Editing a nanobody against dihydroneopterin aldolase

The starting design was a 116-residue nanobody, modelled with its three binding loops against a largely helical patch of dihydroneopterin aldolase. Nothing here was measured: every structure and every outcome is a computational prediction. Residues are numbered sequentially along each chain, without an antibody numbering scheme.

Target sequence: MADDKIILTGMLFYGHHGVTDEEQRLGQRFLVDVELETDTRAAGQRDDITQAVNYAAVYLSTKEVVEGESRRLIEAVAEGIASRILEEQPVRGARVRVTKPSPPIPGAVLSGAAVEIYRRGEVVGKPQKETLDGEKTTAV

Starting binder: QLQLVESGGGLVQAGGSMRLSCAASGTIFFYYMGWHRQAPGKQRELVAKIRQRRPTYDDSVKGRFTISRDNTKNTVYLQMNSLKVEDTAVYYCAARSIYNPDLEYWGQGTQVTVSS

A model of the two together, with the target as the first chain:
């Protein structure tokens, strides 16, 4: 299988995730990086957008999770992003990194605190009967 | 500027099925797509919407209606099964730009009439 990836790097958002009242009330910036495992040959060889991963849709889904409902853990934010992407994009897997560039750790000097997860996508061609039951969310 | 044209409406008996189509004048790849309906004397309401693959349905149609899209044909479909008299309405196709969510385009609508 090809090791091709689609990569969105350095997506910066403002969100209210965290365990402290200050994080939840005041918010902070979150940095998100995404790598999607997919075979890019068909889209590239044909210059055919219908065969491509839709970067704009991936960005919007990520934005909605990070700017949406507050979560206590960046692990939960990362899970929500991965789930949204895998439900929308026909990719083999998604790697998601969520970083607090300025984590509220008293006295700490560092460049950020982050989680990185990998989630495998559904097998291509599987029946989509679950779509008849409405939207599927992973944010809670 | 995207133009949307609905087709497939008409008269159907309760319990029957009908499939609506929405043909777009250009690529729908950069749009979220949806179907709305407006019954006589009522406000227009969302029936179903679909992003790239994930549909969302109004509770009144869950399990009976299915939205799908074909980006290579620039067409969106609404399969309506187990139709009820309450489903009688003008059905409108809508597109909302991913790049600029303030940009929305609407079709002219197609009448669906469900007779008892």
């Amino acid at each position: 299988m090809a090791d091709d990836k689609i990569i969105l790097t350095g997506m910066l958002f403002y969100g209210h995730h965290g365990v402290t009242d200050e994080e939840q009330r005041l918010g902070q910036r979150f940095l998100v990086d995404v790598e999607l495992e997919t075979d890019t040959r068909a889209a590239g060889q044909r210059d055919d957008i219908t065969q491509a991963v839709n970067y704009a849709a991936v960005y919007l889904s990520t934005k909605e999770v990070v700017e949406g409902e507050s979560r206590r853990l960046i692990e939960a934010v990362a899970e929500g992003i991965a789930s949204r992407i895998l439900e929308e994009q026909p990719v083999r897997g998604a790697r998601v990194r969520v970083t607090k560039p300025s984590p509220p750790i008293p006295g700490a000097v560092l460049s950020g605190a982050a989680v990185e997860i990998y989630r495998r996508g559904e097998v291509v061609g599987k029946p989509q009967k679950e779509t008849l039951d409405g939207e599927k969310t992973t944010a809670v | 500027q995207l133009q949307l044209v609905e087709s497939g409406g008409g008269l159907v008996q309760a319990g029957g099925s009908m499939r609506l189509s929405c043909a777009a004048s250009g690529t729908i790849f950069f749009y979220y797509m949806g179907w709305h309906r407006q019954a006589p004397g009522k406000q227009r309401e969302l029936v179903a919407k679909i992003r790239q693959r994930r549909p969302t349905y109004d509770d009144s149609v869950k399990g009976r209606f299915t939205i799908s899209r074909d980006n290579t044909k620039n067409t969106v479909y609404l399969q309506m099964n187990s139709l009820k008299v309450e489903d009688t309405a003008v059905y409108y196709c809508a597109a909302r730009s991913i790049y600029n969510p303030d940009l929305e385009y609407w079709g002219q609508g197609t009448q669906v009439t469900v007779s008892s």

In the binder's CDR1, F29 rested on target I49, T50 and N54 and made a backbone hydrogen bond to N54, while Y32 lay against target L60. Framework residues N71 and T72 met target T50. In CDR3, I98 covered target A56 and A57, and Y99 also touched A56.

CDR2 faced a more acidic surface. Binder R51 formed a salt bridge with target E64, close to the like charge of target R84. Binder Q52 lay against target N54 and A57, hydrogen bonding to N54 and, through its backbone, to target E88. Binder R53 ran along target E88, Q89 and P90, and binder R54 paired with target E87.

The first candidate, Y32R/Y57F, was predicted to bind worse than its parent sequence, the starting design. Binder Y32 had covered target L60, whereas binder Y57 had no stable contact. The candidate could not be placed reliably, so its new contacts were unknown. Arginine may suit a leucine surface less well than an aromatic ring does, but the two edits could not be judged separately. Neither was kept.

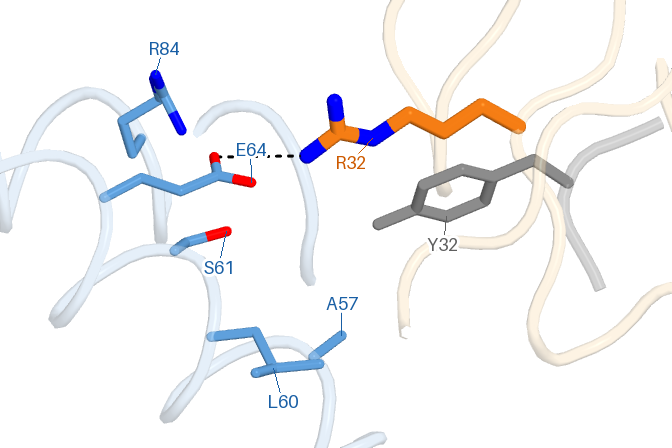
Binder edit Y32R, with the old side chain in gray, the new one in orange and target A57, L60, S61, E64 and R84 in blue. Each close-up shows one of several predicted models, with close polar atoms joined by dashes; the discussion ignores those that don't recur across predictions.

R53I probably left the binder holding the target less tightly, according to the prediction. The arginine had lain along target E88, Q89 and P90 and hydrogen bonded to the backbone of Q89. An isoleucine side chain cannot make that bond, but with no dependable pose, the cause of the loss in this parent sequence stayed unclear. The starting design was retained.

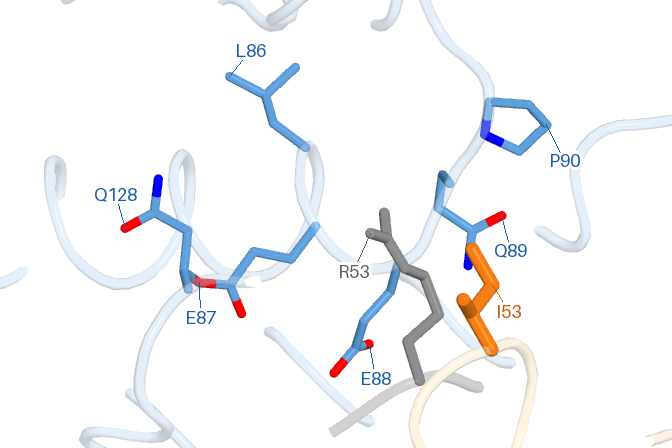
Binder edit R53I beside target L86, E87, E88, Q89 and P90.

With Q52G in place, the binder was predicted to bind better. Glycine gave up the glutamine's contacts with target N54 and A57 and only grazed target E88. The binder shifted: its F29 traded target T50 for target A52, its R53 gained a backbone-to-backbone hydrogen bond with target E88, and its R54 approached the like charge of target R84. Removing the side chain may have let CDR2 settle more closely against the target's main chain. This candidate became the parent sequence.

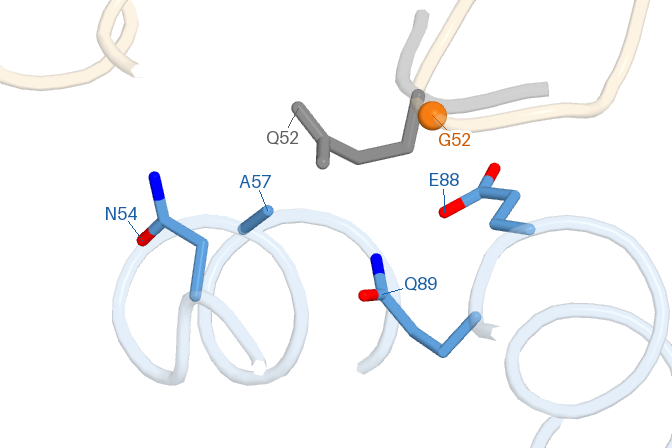
Binder edit Q52G with target N54, A57, E88 and Q89.

Carrying R53I/R54K, the binder was expected to outbind the parent sequence. In a shifted pose, binder I53 lacked the arginine's hydrogen bonds to the backbone of target L86 and Q89, but kept the main-chain bond with E88 and lay against E88, Q89 and P90. Binder K54 preserved the salt bridge to target E87, lost the one to E88, and no longer sat near target R84. Relief of that repulsion may have helped, although this comparison could credit neither edit alone. Both were carried forward with Q52G.

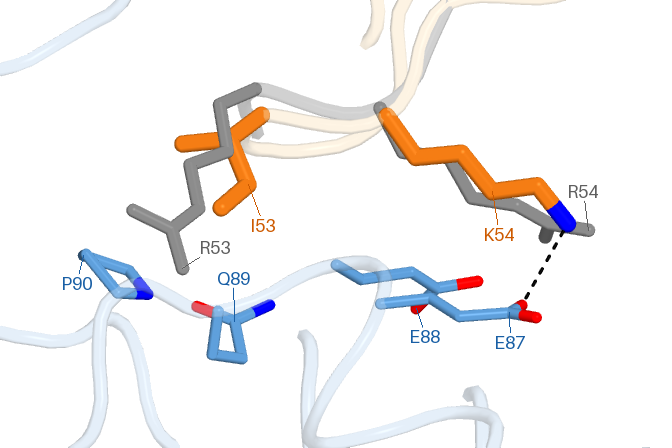
Binder edits R53I/R54K near target E87, E88, Q89 and P90, with the old binder laid onto the new pose.

Introducing R51Q lowered predicted binding. The salt bridge from binder R51 to target E64 disappeared, the pose moved, and glutamine made only glancing contact with target E88. The neutral side chain also removed a positive charge from beside target R84, so the pairing with E64 seemed to be worth more than that repulsion cost. The edit was dropped.

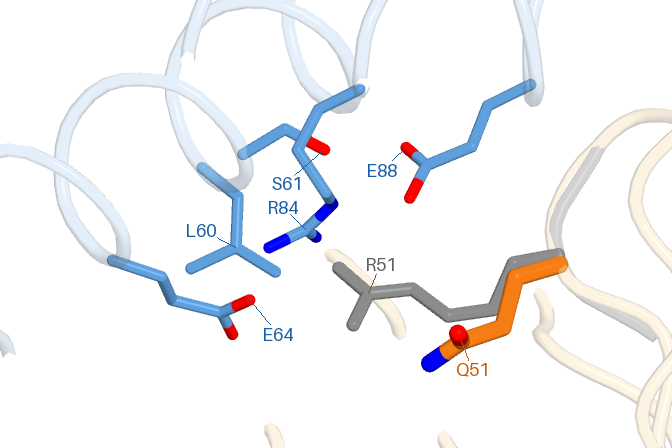
Binder edit R51Q among target L60, S61, E64, R84 and E88.

For R51F/P55N, computed binding was far worse than for the parent sequence. Binder F51 leaned on target A57 and E88 in place of the salt bridge to E64. Binder N55 brushed target V140, where proline had made no lasting contact, and in the altered pose binder F29 left target A52. The new aromatic packing apparently could not replace the charge pair, though removing a proline may also have loosened the loop. Both edits were discarded.

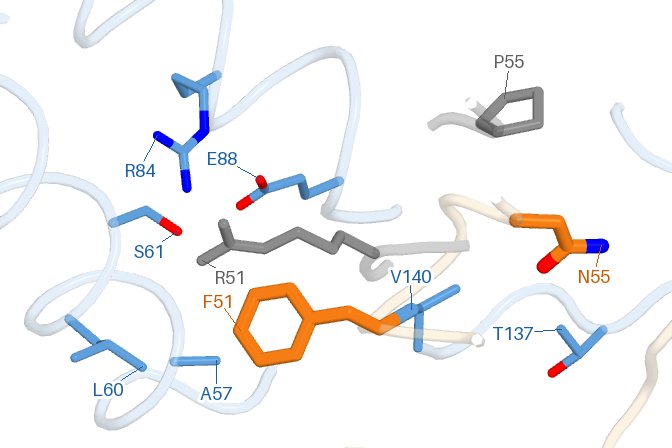
Binder edits R51F/P55N with target A57, L60, R84, E88 and V140.

R51K/G52I probably left the binder far less tightly bound, as modelled. In the parent sequence, binder R51 had paired with target E64 and binder G52 had just reached target E88; the candidate had no trustworthy pose. Lysine keeps the charge with a shorter reach, and isoleucine adds a branched side chain where there had been none. Either could have been responsible, and neither was kept.

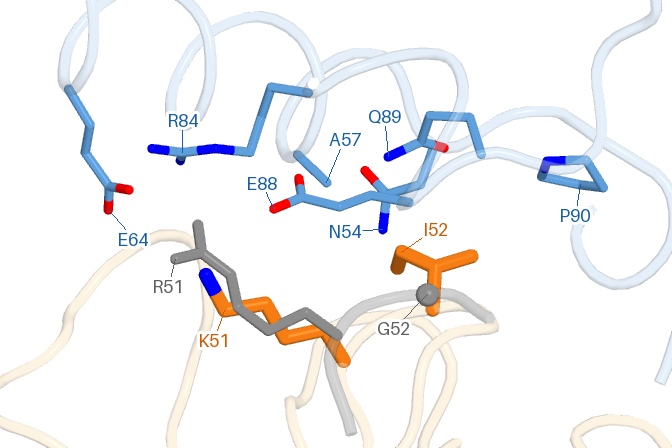
Binder edits R51K/G52I near target N54, A57, E64, R84 and E88.

With Y99K in place, the prediction was for better binding. Binder Y99 had touched target A56, but the lysine found no steady partner. As the pose adjusted, binder I98 and P101 both gained contact with target L60, while binder F29 lost target A52. The benefit may therefore have been indirect, with CDR3 fitting better around the leucine once the ring was gone. Y99K joined the parent sequence.

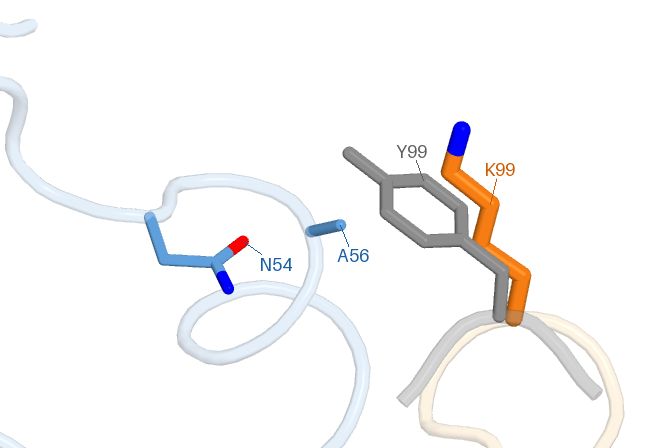
Binder edit Y99K beside target N54 and A56.

With K54Y included, the binder was expected to fall far short of the parent sequence. Tyrosine still lay against target E87 and E88 but could not form the lysine's salt bridge to E87. The binder moved, its R51 losing a salt bridge that the parent sequence made to target E88, and its N71 leaving target T50. New contacts from binder Y32, H36 and R51 to the target's tail, at A139 and V140, evidently did not compensate. Positive charge seemed important beside these glutamates, and K54 stayed.

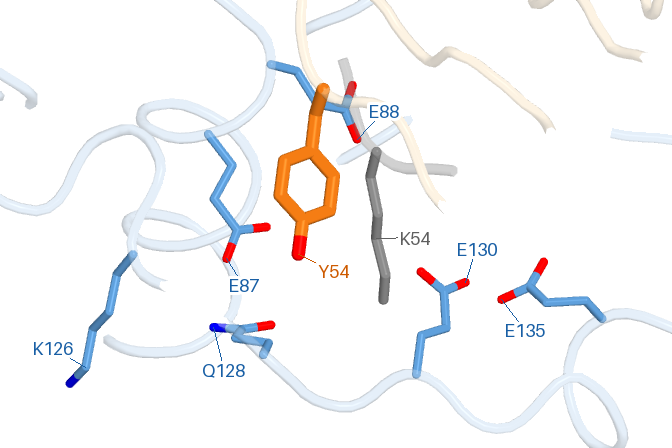
Binder edit K54Y with target E87, E88, K126, Q128, E130 and E135.

Introducing G52R sharply lowered predicted binding. Binder G52 had only skimmed target E88 and G134, and the arginine candidate could not be positioned with confidence. A positive charge might look attractive near a glutamate, but the result suggested that this position needed glycine's small size or backbone freedom more. The edit was set aside.

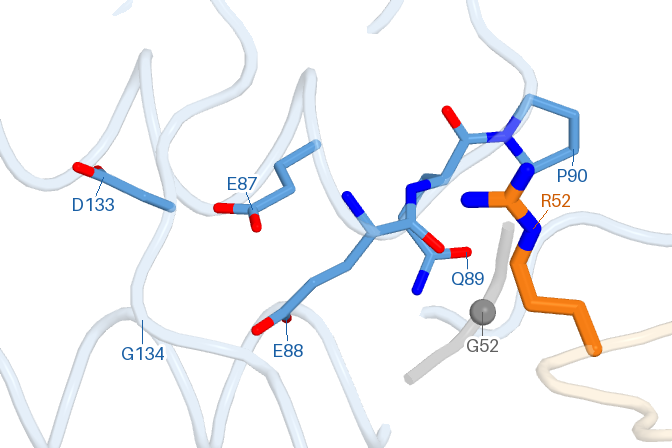
Binder edit G52R near target E87, E88, Q89, P90, D133 and G134.

The candidate F29N/G52N came out far worse than the parent sequence in computed binding. Binder F29 had covered target I49, T50 and N54, and binder G52 had made only light contact. No reliable pose emerged for the asparagines. One replaced a large nonpolar ring with a small polar group and the other added bulk to CDR2, so either might have done the damage. The parent sequence was unchanged.

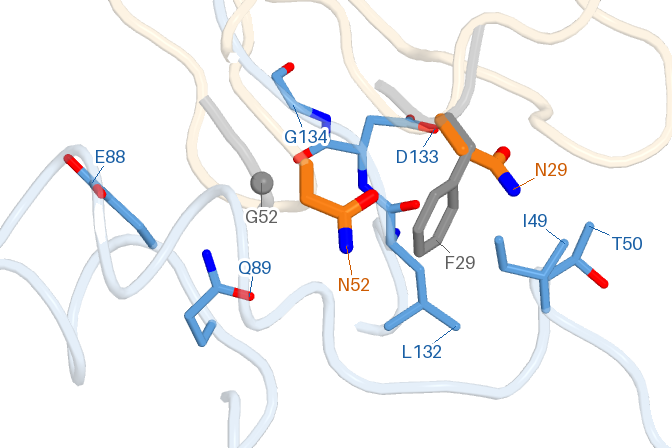
Binder edits F29N/G52N near target I49, T50, E88 and Q89, with the candidate laid onto the earlier design's pose.

Y32E probably weakened the binder's hold greatly, by the prediction. Binder Y32 had rested on target L60, while glutamate made no persistent contact. The pose changed, and binder I98 lost target A56 as binder P101 lost target L60. A carboxylate is a poor partner for leucine, and it seemed to unsettle the neighbouring nonpolar contacts too. Tyrosine was retained.

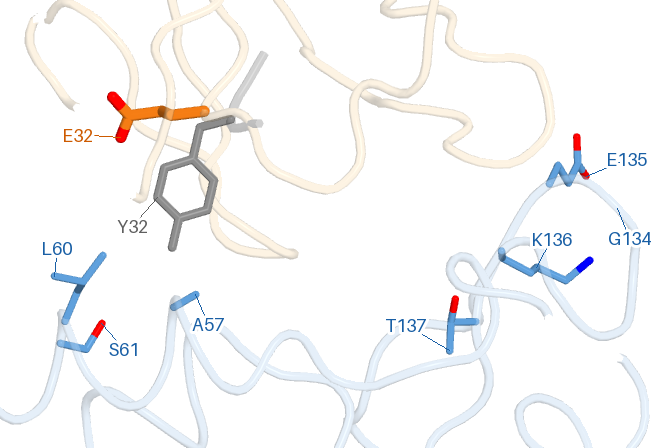
Binder edit Y32E with target A57, L60, S61 and G134 through T137.

With I53R in place, restoring the original residue, the binder was predicted to bind about the same. Both side chains lay along target E88, Q89 and P90, and both residues made the main-chain bond with E88. Arginine added hydrogen bonds to the backbone of target L86, E87 and Q89. In the shifted pose, binder H36 and R96 bonded to the backbone of target T138 and V140 respectively, but binder R51 lost its salt bridge to target E88. The extra bonds brought no net gain, and I53 stayed. The tie also hinted that R54K had supplied the earlier benefit of R53I/R54K, although the background now included Y99K.

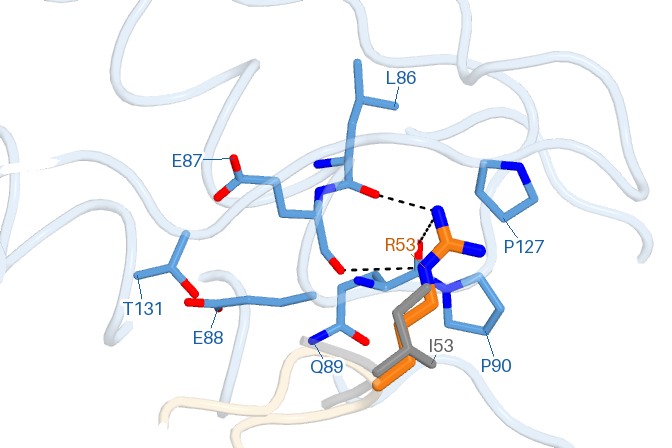
Binder edit I53R beside target L86, E87, E88, Q89 and P90.

Carrying F29L/Y32F, the binder was expected to underperform the parent sequence by a wide margin. Binder L29 still met target I49 and T50 and kept the backbone hydrogen bond to N54, but no longer packed against that asparagine. Binder F32 stayed on target L60, while binder I98 slipped off target A56 as the pose moved. These modest changes did not readily explain so large a loss, nor show which edit caused it. Neither was adopted.

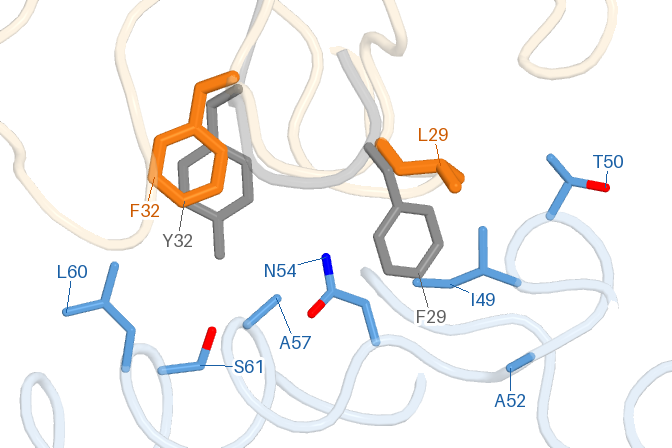
Binder edits F29L/Y32F with target I49, T50, N54, A57 and L60.

Introducing R51W greatly reduced modelled binding. Binder R51 had formed salt bridges with both target E64 and E88, and the tryptophan candidate had no credible placement. A bulky neutral ring can make neither charge pair, which offered a likely explanation consistent with R51Q. The edit was not kept.

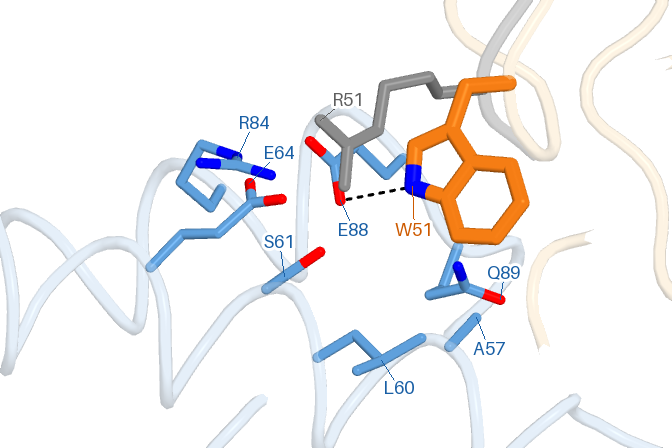
Binder edit R51W among target A57, L60, E64, R84 and E88.

The best design overall carried Q52G/R53I/R54K/Y99K. It was predicted to bind far better than the starting design, with moderate confidence in its modelled interface.

Final binder: QLQLVESGGGLVQAGGSMRLSCAASGTIFFYYMGWHRQAPGKQRELVAKIRGIKPTYDDSVKGRFTISRDNTKNTVYLQMNSLKVEDTAVYYCAARSIKNPDLEYWGQGTQVTVSS

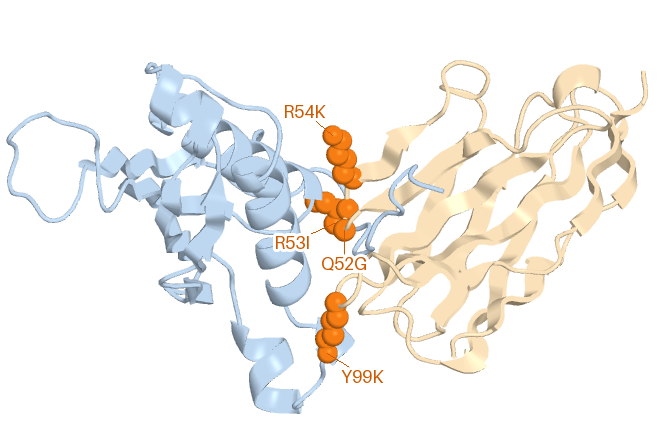
The whole final complex, with the target in pale blue, the binder in pale orange and the side chains that differ from the start as orange spheres.

On the target's acidic surface, the predictions favored arginine at binder position 51, facing target E64 and E88, and a positive side chain at binder position 54, where lysine reached target E87 while staying clear of target R84. Between them they favored glycine at position 52. Binder position 53 bonded through its backbone to target E88 and accepted isoleucine or arginine in the final background, although isoleucine alone had set the starting design back.

On the less polar surface, the predictions favored keeping binder F29 against target I49, T50 and N54, though it was only ever changed alongside another edit. They also favored binder Y32, I98 and P101 gathered around target L60, with lysine preferred to tyrosine at binder position 99. The changes to avoid in the binder, by these predictions, were neutral residues at 51 or 54, added bulk at 52, charge at 32, and even the conservative-looking joint replacement of F29 and Y32.